Arg156 stands out at this site on bacterial orotate phosphoribosyltransferase: it is a long, positively charged loop residue that offers both hydrogen bonds and a flat surface to pack against. The target also presents exposed strand backbone, a nonpolar stretch and a threonine-bearing loop to our 74-residue minibinder. Nothing here comes from a binding experiment; every structure and every effect is a prediction.

Target sequence: MTDKDRLKQIILELSYEKRKVILASGRESDFYFDGKQTTLHAEGGLLVGKLFYEAIKDVEGVQGVGGITLGADPIATATSIAAFLDGRPMHAFIIRKEPKGHGTGQWLEGRKNLPPGSKVVIVEDVVTTGGSSMKAVKRAEEEGLKVLCIVSLVDREEGGRENIEQEGYELRTIFTKSELLA

Starting binder, the initial lead: SMREQLRIINEHDFDNLGDEDDAKMLRKHLERMREENRAAAASGSAGSPADSAEIEALADEALRRVDARIKRLQ

Predicted structure:
């Protein structure tokens, strides 16, 4: 059983429910997903770190990994640890939802390790319409970071990939909704 | 139909709208539906007055619920 096969099992057990939900588009779906149930699981977090690192291993010059709190936080740390164990240090960072009330780096936790010009990857637990991802990118760029790509644990296939790519950024995914349900 | 779509929206919780941008997108969609219904009613091209009133009420309920979700996500 591959690491990806095992992570799929954990996601289907802990993060996915076949349950009627409303999408941002107003359409009905039966795909409920809460990524934190996997990323905060001991084995799930380990595998997420390994697979996210593998997904960006070919990206040259990555200095940091991070995203908008809270969904990104465990992913960023797990990926940073996996990268360090492979001899490729990458610092974790967190993008706040609300700015700090003082100083520079108002959006960013972990800024001391990632000065302006640092090359980073944005991570997400889920991409839906891409709005949160593009917000993460814009805040990182406002802090002087250079965003190399975006990686999501799950792409729910709600138009987010298309929107992100239209903005000029690459989205990589560990799973799409279609792959999880196949 | 708009009425049927609004009924479906009101039958479900909004827990899967996991970020503020998704919830705002649904809100924008709901506002558009309410404005389209109002425009149709005002021009006399709508169905029955009872249908238009039901759509208005459903849209208002959905908007209240999505606004509550947005507040929780902020």
């Amino acid at each position: 059983m591959t690491d990806k096969d095992r992570l799929k099992q954990i996601i289907l057990e802990l993060s996915y429910e076949k349950r009627k939900v409303i999408l941002a588009s107003g359409r009905e779906s039966d795909f409920y997903f809460d990524g934190k149930q996997t990323t905060l699981h001991a084995e799930g977090g380990l595998l997420v770190g390994k697979l996210f690192y593998e997904a960006i291993k070919d990206v040259e010059g990555v200095q940091g990994v991070g995203g908008i709190t809270l969904g990104a936080d465990p992913i960023a740390t797990a990926t940073s640890i996996a990268a360090f164990l492979d001899g490729r240090p990458m610092h974790a960072f967190i993008i706040r939802k609300e700015p700090k009330g003082h100083g520079t780096g108002q959006w960013l936790e972990g800024r001391k390790n990632l000065p302006p010009g640092s090359k980073v990857v944005i991570v997400e637990d889920v991409v839906t319409t891409g709005g949160s991802s593009m917000k993460a990118v814009k805040r990182a760029e406002e802090e002087g970071l250079k965003v190399l790509c975006i990686v999501s644990l799950v792409d729910r296939e709600e138009g987010g990939r298309e929107n992100i790519e239209q903005e000029g950024y690459e989205l990589r995914t560990i799973f799409t909704k279609s792959e999880l349900l196949a | 139909s708009m009425r049927e779509q609004l009924r479906i929206i009101n039958e479900h919780d909004f827990d899967n709208l996991g970020d503020e941008d998704d919830a705002k997108m649904l809100r924008k969609h709901l506002e558009r539906m309410r404005e389209e219904n109002r425009a149709a009613a005002a021009s006399g091209s709508a169905g029955s007055p009872a249908d238009s009133a039901e759509i208005e009420a459903l849209a208002d309920e959905a908007l209240r619920r999505v606004d509550a979700r947005i507040k929780r996500l902020q």

## Step 1: Positions 25 and 26

The pair p.Met25Val/p.Leu26Ser gives a large predicted loss. In the binder's second helix, Met25 rests against target Ala24 and Thr129, while Leu26 meets target Ile22 and Ala24 and shares a backbone hydrogen bond with the latter. The variant cannot be placed reliably. Shorter side chains, one of them polar, probably cover this patch poorly, though the two effects cannot be separated.

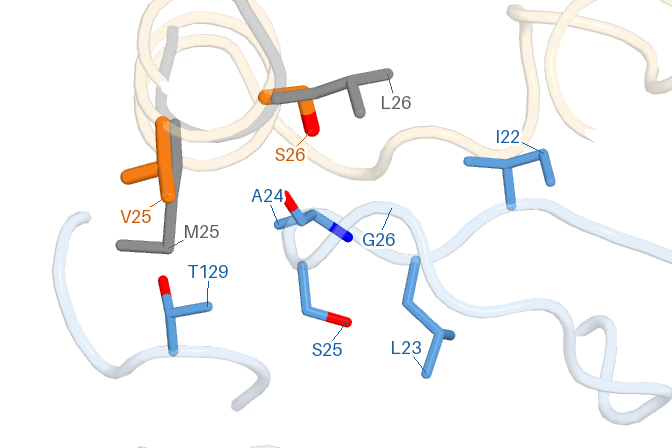
The p.Met25Val/p.Leu26Ser variant is overlaid on the lead's pose near target Ile22, Ala24 and Thr129, with old side chains gray, new ones orange and target residues blue. Each close-up shows one of several predicted models, with close polar atoms joined by dashes; the text counts only contacts that most of the models share.

## Step 2: Positions 8 and 12

With p.Ile8Lys/p.His12Gln, the design is expected to be a much weaker binder. Binder Ile8 leans on target Glu28, and binder His12 hydrogen-bonds to that glutamate while lying along target Lys20, Val21 and Ile22. A lysine near Glu28 looks attractive on paper, but no dependable binding mode emerges to support a salt bridge.

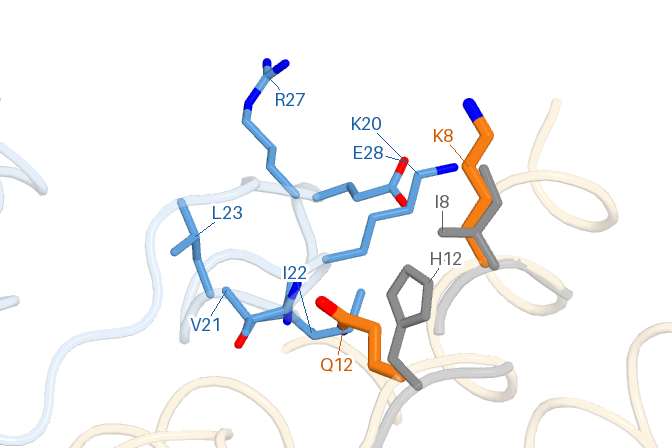
The p.Ile8Lys/p.His12Gln variant is laid onto the lead's pose beside target Lys20, Ile22 and Glu28.

## Step 3: Position 12

For p.His12Gln alone, the predicted effect is negative. Glutamine can form hydrogen bonds, but it may not reproduce the ring's fit against target Lys20 through Ile22, and the binder's placement is again uncertain. The loss is milder than in step 2, suggesting that binder Lys8 does additional harm there.

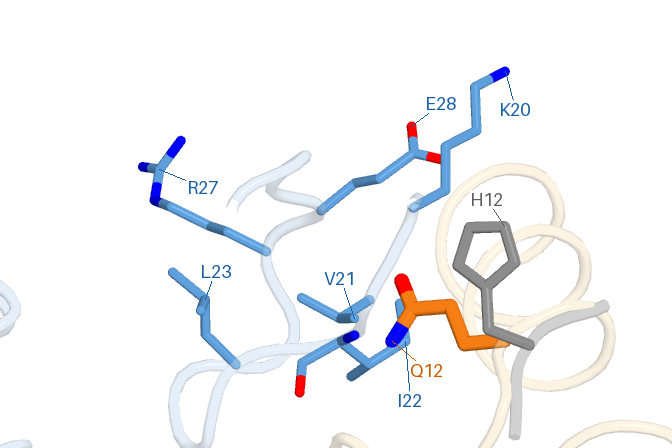
The p.His12Gln variant is superimposed on the lead's pose near target Lys20, Val21, Ile22 and Glu28.

## Step 4: Positions 12 and 18

Combining p.His12Gly/p.Gly18Tyr produces a predicted gain. Binder Gly12 gives up the histidine's contacts and only grazes target Ile22. Meanwhile position 18, previously without a lasting contact, now hydrogen-bonds to the backbone of target Phe33 and lies against target Val126, Thr128 and Arg156.

Filling that space plausibly outweighs both the missing histidine and a lost hydrogen bond from binder Asn16 to the target's Phe31 backbone, although this step alone cannot assign credit. Both mutations enter the current lead.

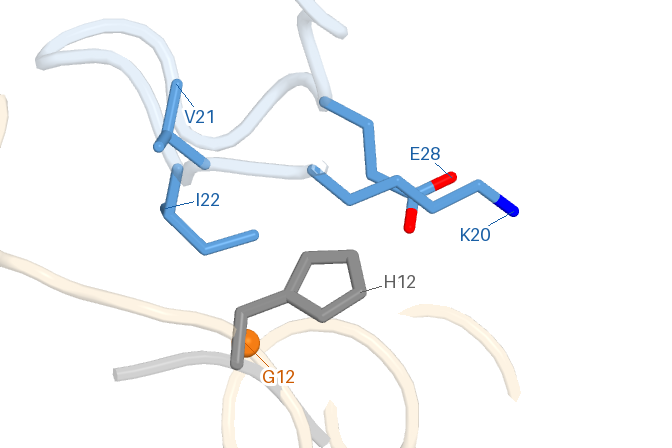
The p.His12Gly mutation is shown with target Lys20, Val21, Ile22 and Glu28.

## Step 5: Positions 13 and 17

Introducing p.Asp13Trp/p.Leu17Val has a strongly negative predicted effect. Binder Asp13 forms a salt bridge with target Arg19, touches target Val21 and pairs its backbone with that of target Ile22. Binder Leu17 covers target Leu23 and Ala24. The variant has no convincing bound arrangement, perhaps because it trades a charge pair for a bulky ring while shortening a nonpolar contact.

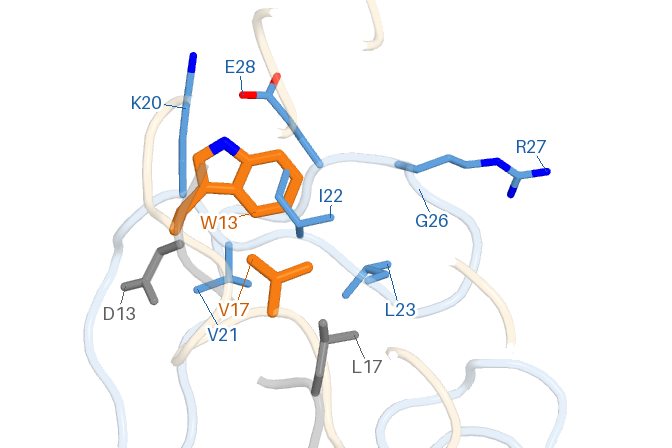
The p.Asp13Trp/p.Leu17Val variant is overlaid on the lead's pose along target Val21, Ile22 and Leu23.

## Step 6: Positions 14 and 21

The p.Phe14Met/p.Asp21Asn variant is expected to be a far weaker binder. Binder Phe14 sits against target Ile22, whereas methionine finds no consistent partner. Binder Asp21 forms a salt bridge with target Lys135, which neutral asparagine reduces to a hydrogen bond. Lost packing, lost charge attraction or both could be responsible.

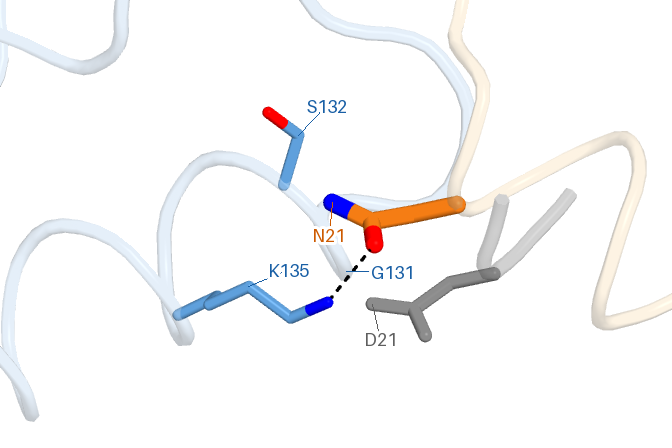
The p.Asp21Asn mutation appears beside target Gly131, Ser132 and Lys135.

## Step 7: Positions 13 and 17 again

Next, p.Asp13Glu/p.Leu17Val brings a predicted loss. Binder Glu13 keeps the charge but drops the contacts with target Arg19, Val21 and Ile22. Binder Val17 meets target Tyr32 instead of Leu23 and Ala24, and binder Asn16 switches a hydrogen bond from the target's Phe33 backbone to its Tyr32.

Binder Glu4 gains a salt bridge with target Lys20, but binder Asp22 ends up near the like-charged target Glu158. Even conservative mutations, taken together, seem able to upset this loop's fit.

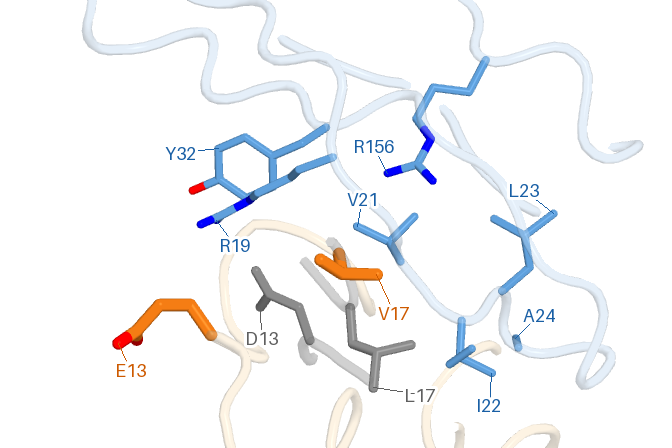
The p.Asp13Glu/p.Leu17Val pair is shown among target Arg19, Ile22, Leu23 and Tyr32.

## Step 8: Position 9

For p.Ile9Tyr, the predicted loss is large. Binder Ile9 only brushes target Ile22 and Gly26, while tyrosine packs against both and hydrogen-bonds to the glycine's backbone. The contacts look richer and do not explain the result.

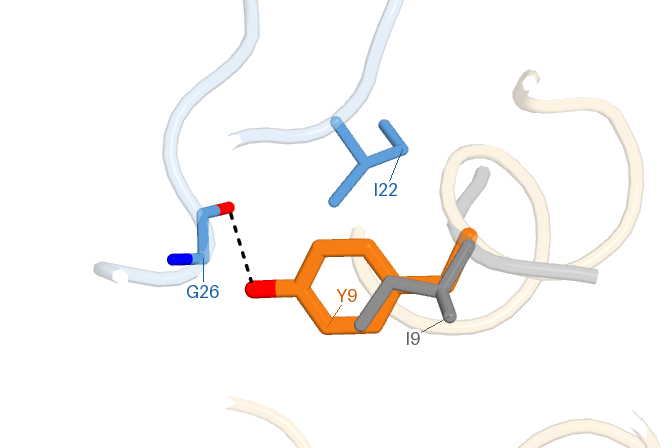
The p.Ile9Tyr mutation is drawn next to target Ile22 and Gly26.

## Step 9: Position 18

Making p.Tyr18Met leaves predicted binding essentially unchanged. Methionine gives up the tyrosine's hydrogen bond to target Phe33 and its packing with target Val126, Thr128 and Arg156, settling against target Tyr32 and Asp34 instead. Apparently another sizeable side chain can compensate through different contacts. The current lead keeps Tyr18.

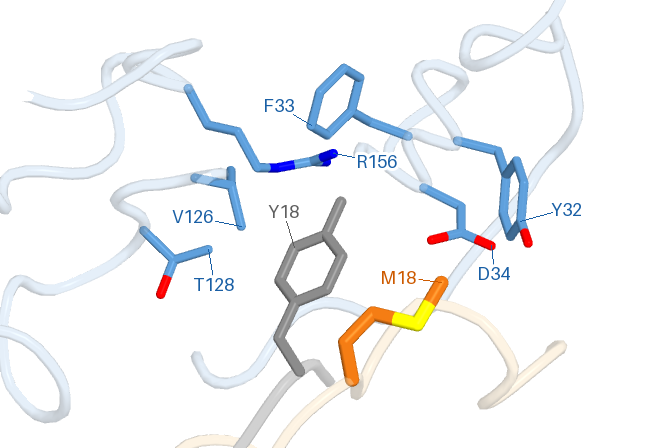
The p.Tyr18Met mutation is shown with target Tyr32, Phe33, Asp34 and Arg156.

## Step 10: Positions 12 and 22

With p.Gly12Ile/p.Asp22Leu, the predicted effect is sharply negative. Binder Asp22 touches target Ala24 and hydrogen-bonds to target Thr128 and Thr129, bonds a leucine side chain cannot make. Binder Gly12 hardly contacts the target, but branched isoleucine could restrict the loop's shape. Either might explain why the variant lacks a trustworthy pose.

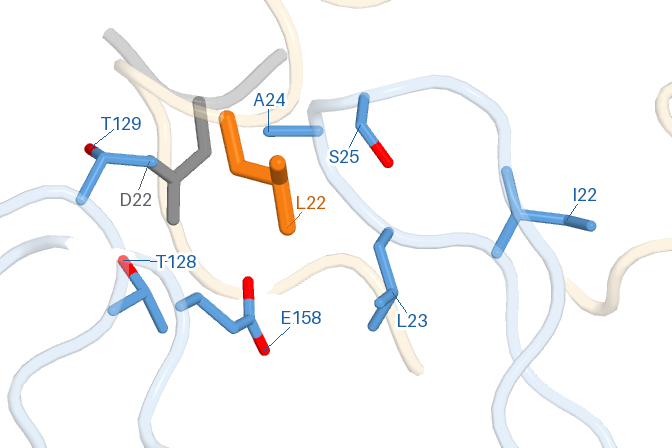
The p.Asp22Leu mutation is overlaid on the lead's pose near target Ala24, Thr128 and Thr129.

## Step 11: Position 8

The p.Ile8Val variant is expected to be a stronger binder. Valine is one carbon smaller and rests against target Glu28 from the binder's first helix, just as isoleucine does. The contacts offer no clear reason for the difference. Val8 joins the current lead.

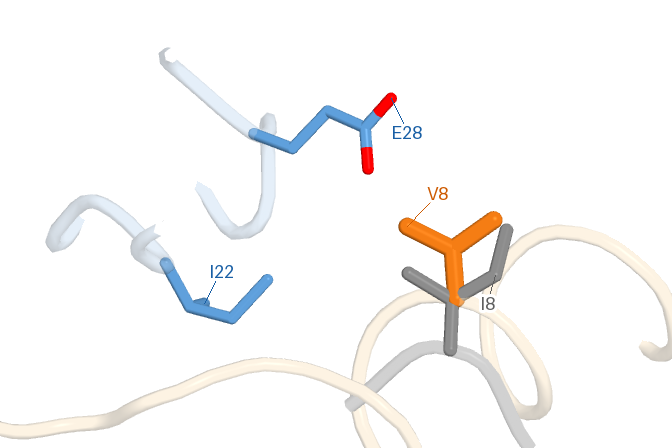
The p.Ile8Val mutation appears with target Ile22 and Glu28.

## Step 12: Positions 8 and 18

Applying p.Val8Ile/p.Tyr18Gly causes a large predicted loss. Isoleucine returns to the position facing target Glu28, and glycine removes the ring that contacts target Phe33, Val126, Thr128 and Arg156, including a hydrogen bond to that arginine in the current lead. No reliable pose remains.

This variant differs from the step 4 design only at position 18, so it supports the idea that Tyr18 holds the loop on the target once binder His12 is gone.

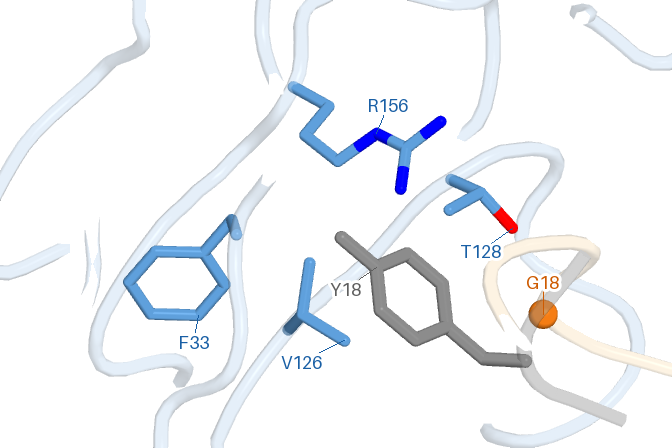
The p.Tyr18Gly mutation is shown against target Phe33, Val126, Thr128 and Arg156.

## Step 13: Position 25

With p.Met25Phe, expect a much weaker binder. Phenylalanine retains methionine's contacts with target Ala24 and Thr129, but the binder's loop suffers. Its Asn16 loses target Tyr32 and the hydrogen bond to the target's Phe33 backbone, and its Leu17 leaves target Leu23. The rigid ring may change how the second helix sits, pulling the loop out of position.

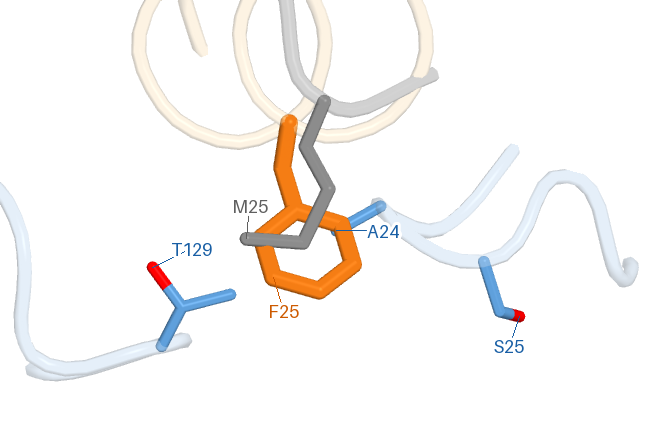
The p.Met25Phe mutation is drawn beside target Ala24, Ser25 and Thr129.

## Step 14: Positions 21 and 25

For p.Asp21Glu/p.Met25Glu, the predicted effect is positive. Binder Glu21 preserves the salt bridge to target Lys135 and adds packing against that lysine and target Gly131, probably thanks to its longer reach. Binder Glu25 stays on target Ala24 but leaves target Thr129.

Nearby, binder Asp19 gains a hydrogen bond to target Ser132, and binder Asp22 adds packing against target Thr128 while losing its bond to target Thr129. The helix seems to settle differently, and neither mutation can take sole credit. Both pass into the current lead.

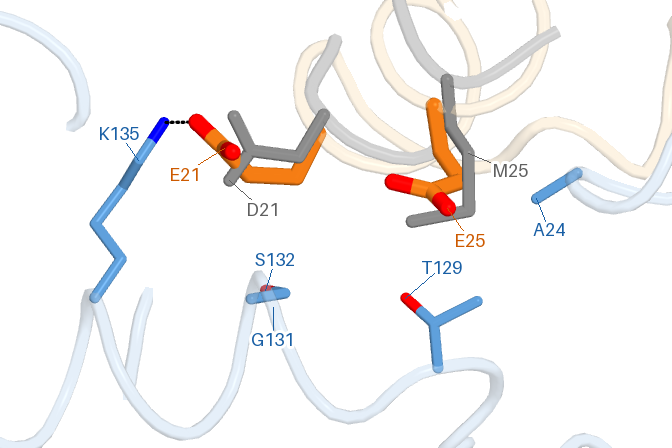
The p.Asp21Glu/p.Met25Glu pair is shown with target Ala24, Thr129, Gly131, Ser132 and Lys135.

## Step 15: Positions 16 and 22

The combination p.Asn16Asp/p.Asp22Glu yields a heavy predicted loss. Binder Asn16 lies against target Val21 and Tyr32 and hydrogen-bonds to the target's Phe33 backbone and Arg156, while binder Asp22 engages target Thr128. The variant's placement is unresolved. Aspartate might suit an arginine, but it lacks asparagine's hydrogen-bond donor, and glutamate may overshoot the threonine.

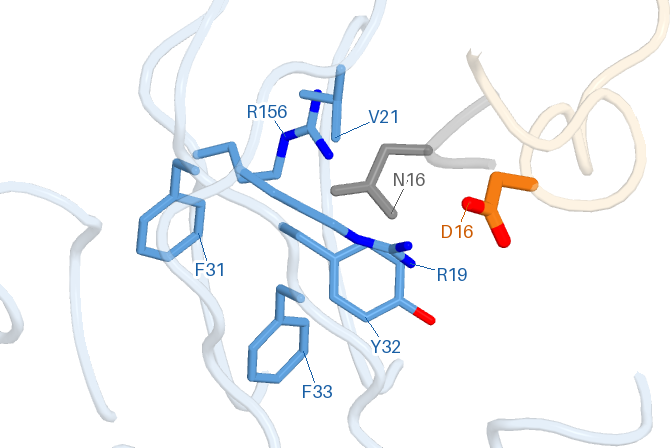
The p.Asn16Asp mutation appears among target Val21, Tyr32, Phe33 and Arg156.

## Step 16: Positions 18 and 21

A design carrying p.Tyr18Gly/p.Glu21Asp is expected to be a far weaker binder. It loses the ring between target Phe33 and Arg156, shortens the acid that reaches target Gly131 and Lys135, and finds no credible pose. Since earlier leads accommodate Asp21, and step 12 also removes the tyrosine, Gly18 is the likelier cause.

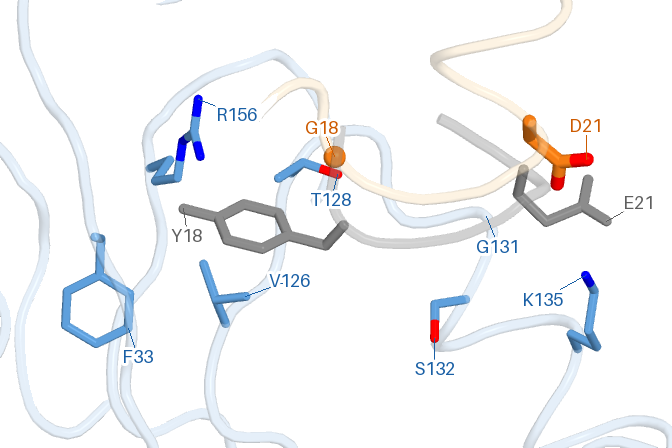
The p.Tyr18Gly/p.Glu21Asp pair is drawn with target Phe33, Thr128, Lys135 and Arg156.

## Step 17: Position 73

The mutation p.Leu73Ser has a negative predicted effect. In the binder's third helix, Leu73 only skims target Lys97, and serine makes similarly faint contact with target Lys97 and Glu98. Yet the whole pose shifts.

Binder Gln5 now meets target Ile22, and binder Val8 moves from target Glu28 to target Lys20 and Ile22. Binder Ile9 leaves target Gly26, and binder Asp13 loses its salt bridge to target Arg19. Those losses may account for the outcome, but the local contacts do not explain the shift. Leu73 stays.

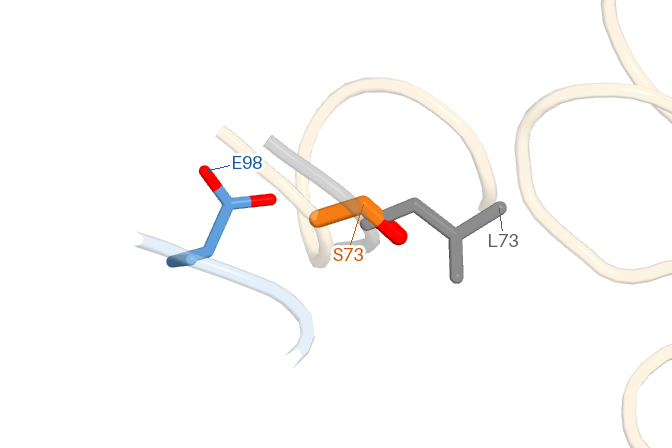
The p.Leu73Ser mutation is shown near target Glu98, with the earlier binder laid onto the new pose.

## What the predictions favor

The best design overall is the step 14 lead, p.Ile8Val/p.His12Gly/p.Gly18Tyr/p.Asp21Glu/p.Met25Glu. It is expected to be a much stronger binder than the starting design, and its interface is modelled with confidence.

Final binder: SMREQLRVINEGDFDNLYDEEDAKELRKHLERMREENRAAAASGSAGSPADSAEIEALADEALRRVDARIKRLQ

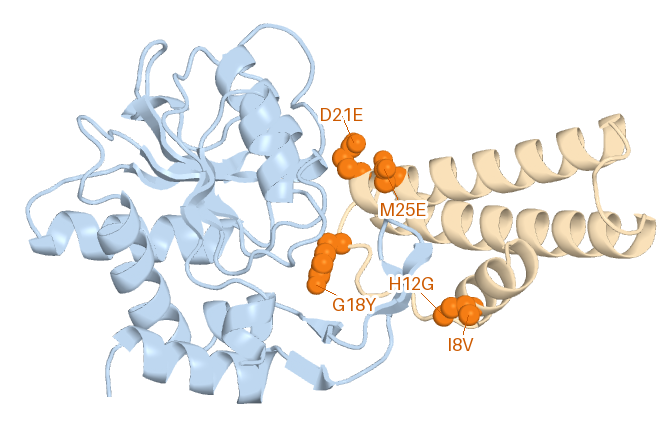
The whole final complex has the target in pale blue and the binder in pale orange, with side chains that differ from the start as orange spheres.

The binder's loop carries much of the interface. The predictions favor a substantial side chain at position 18: tyrosine reaches target Phe33, Val126, Thr128 and Arg156, and methionine does about as well through other contacts. They also favor keeping Asp13 opposite target Arg19, Asn16 by target Phe33 and Arg156, and nonpolar Phe14 and Leu17 over target Ile22 through Ala24, though that evidence comes from paired mutations. Binder Asp15 and Asp19 add polar contacts with target Arg19 and Ser132, respectively.

In the binder's helices, the preferred set is valine at 8, an acid at 21 for target Lys135, short Asp22 for target Thr128, and Glu25 and Leu26 against target Ala24. The predictions argue against glycine at 18 once His12 is gone, tyrosine at 9, phenylalanine at 25 and serine at 73. Above all, they favor side chains that fill space or match a charge while leaving the loop's hydrogen bonds to the target's Ile22 and Phe33 backbone in place.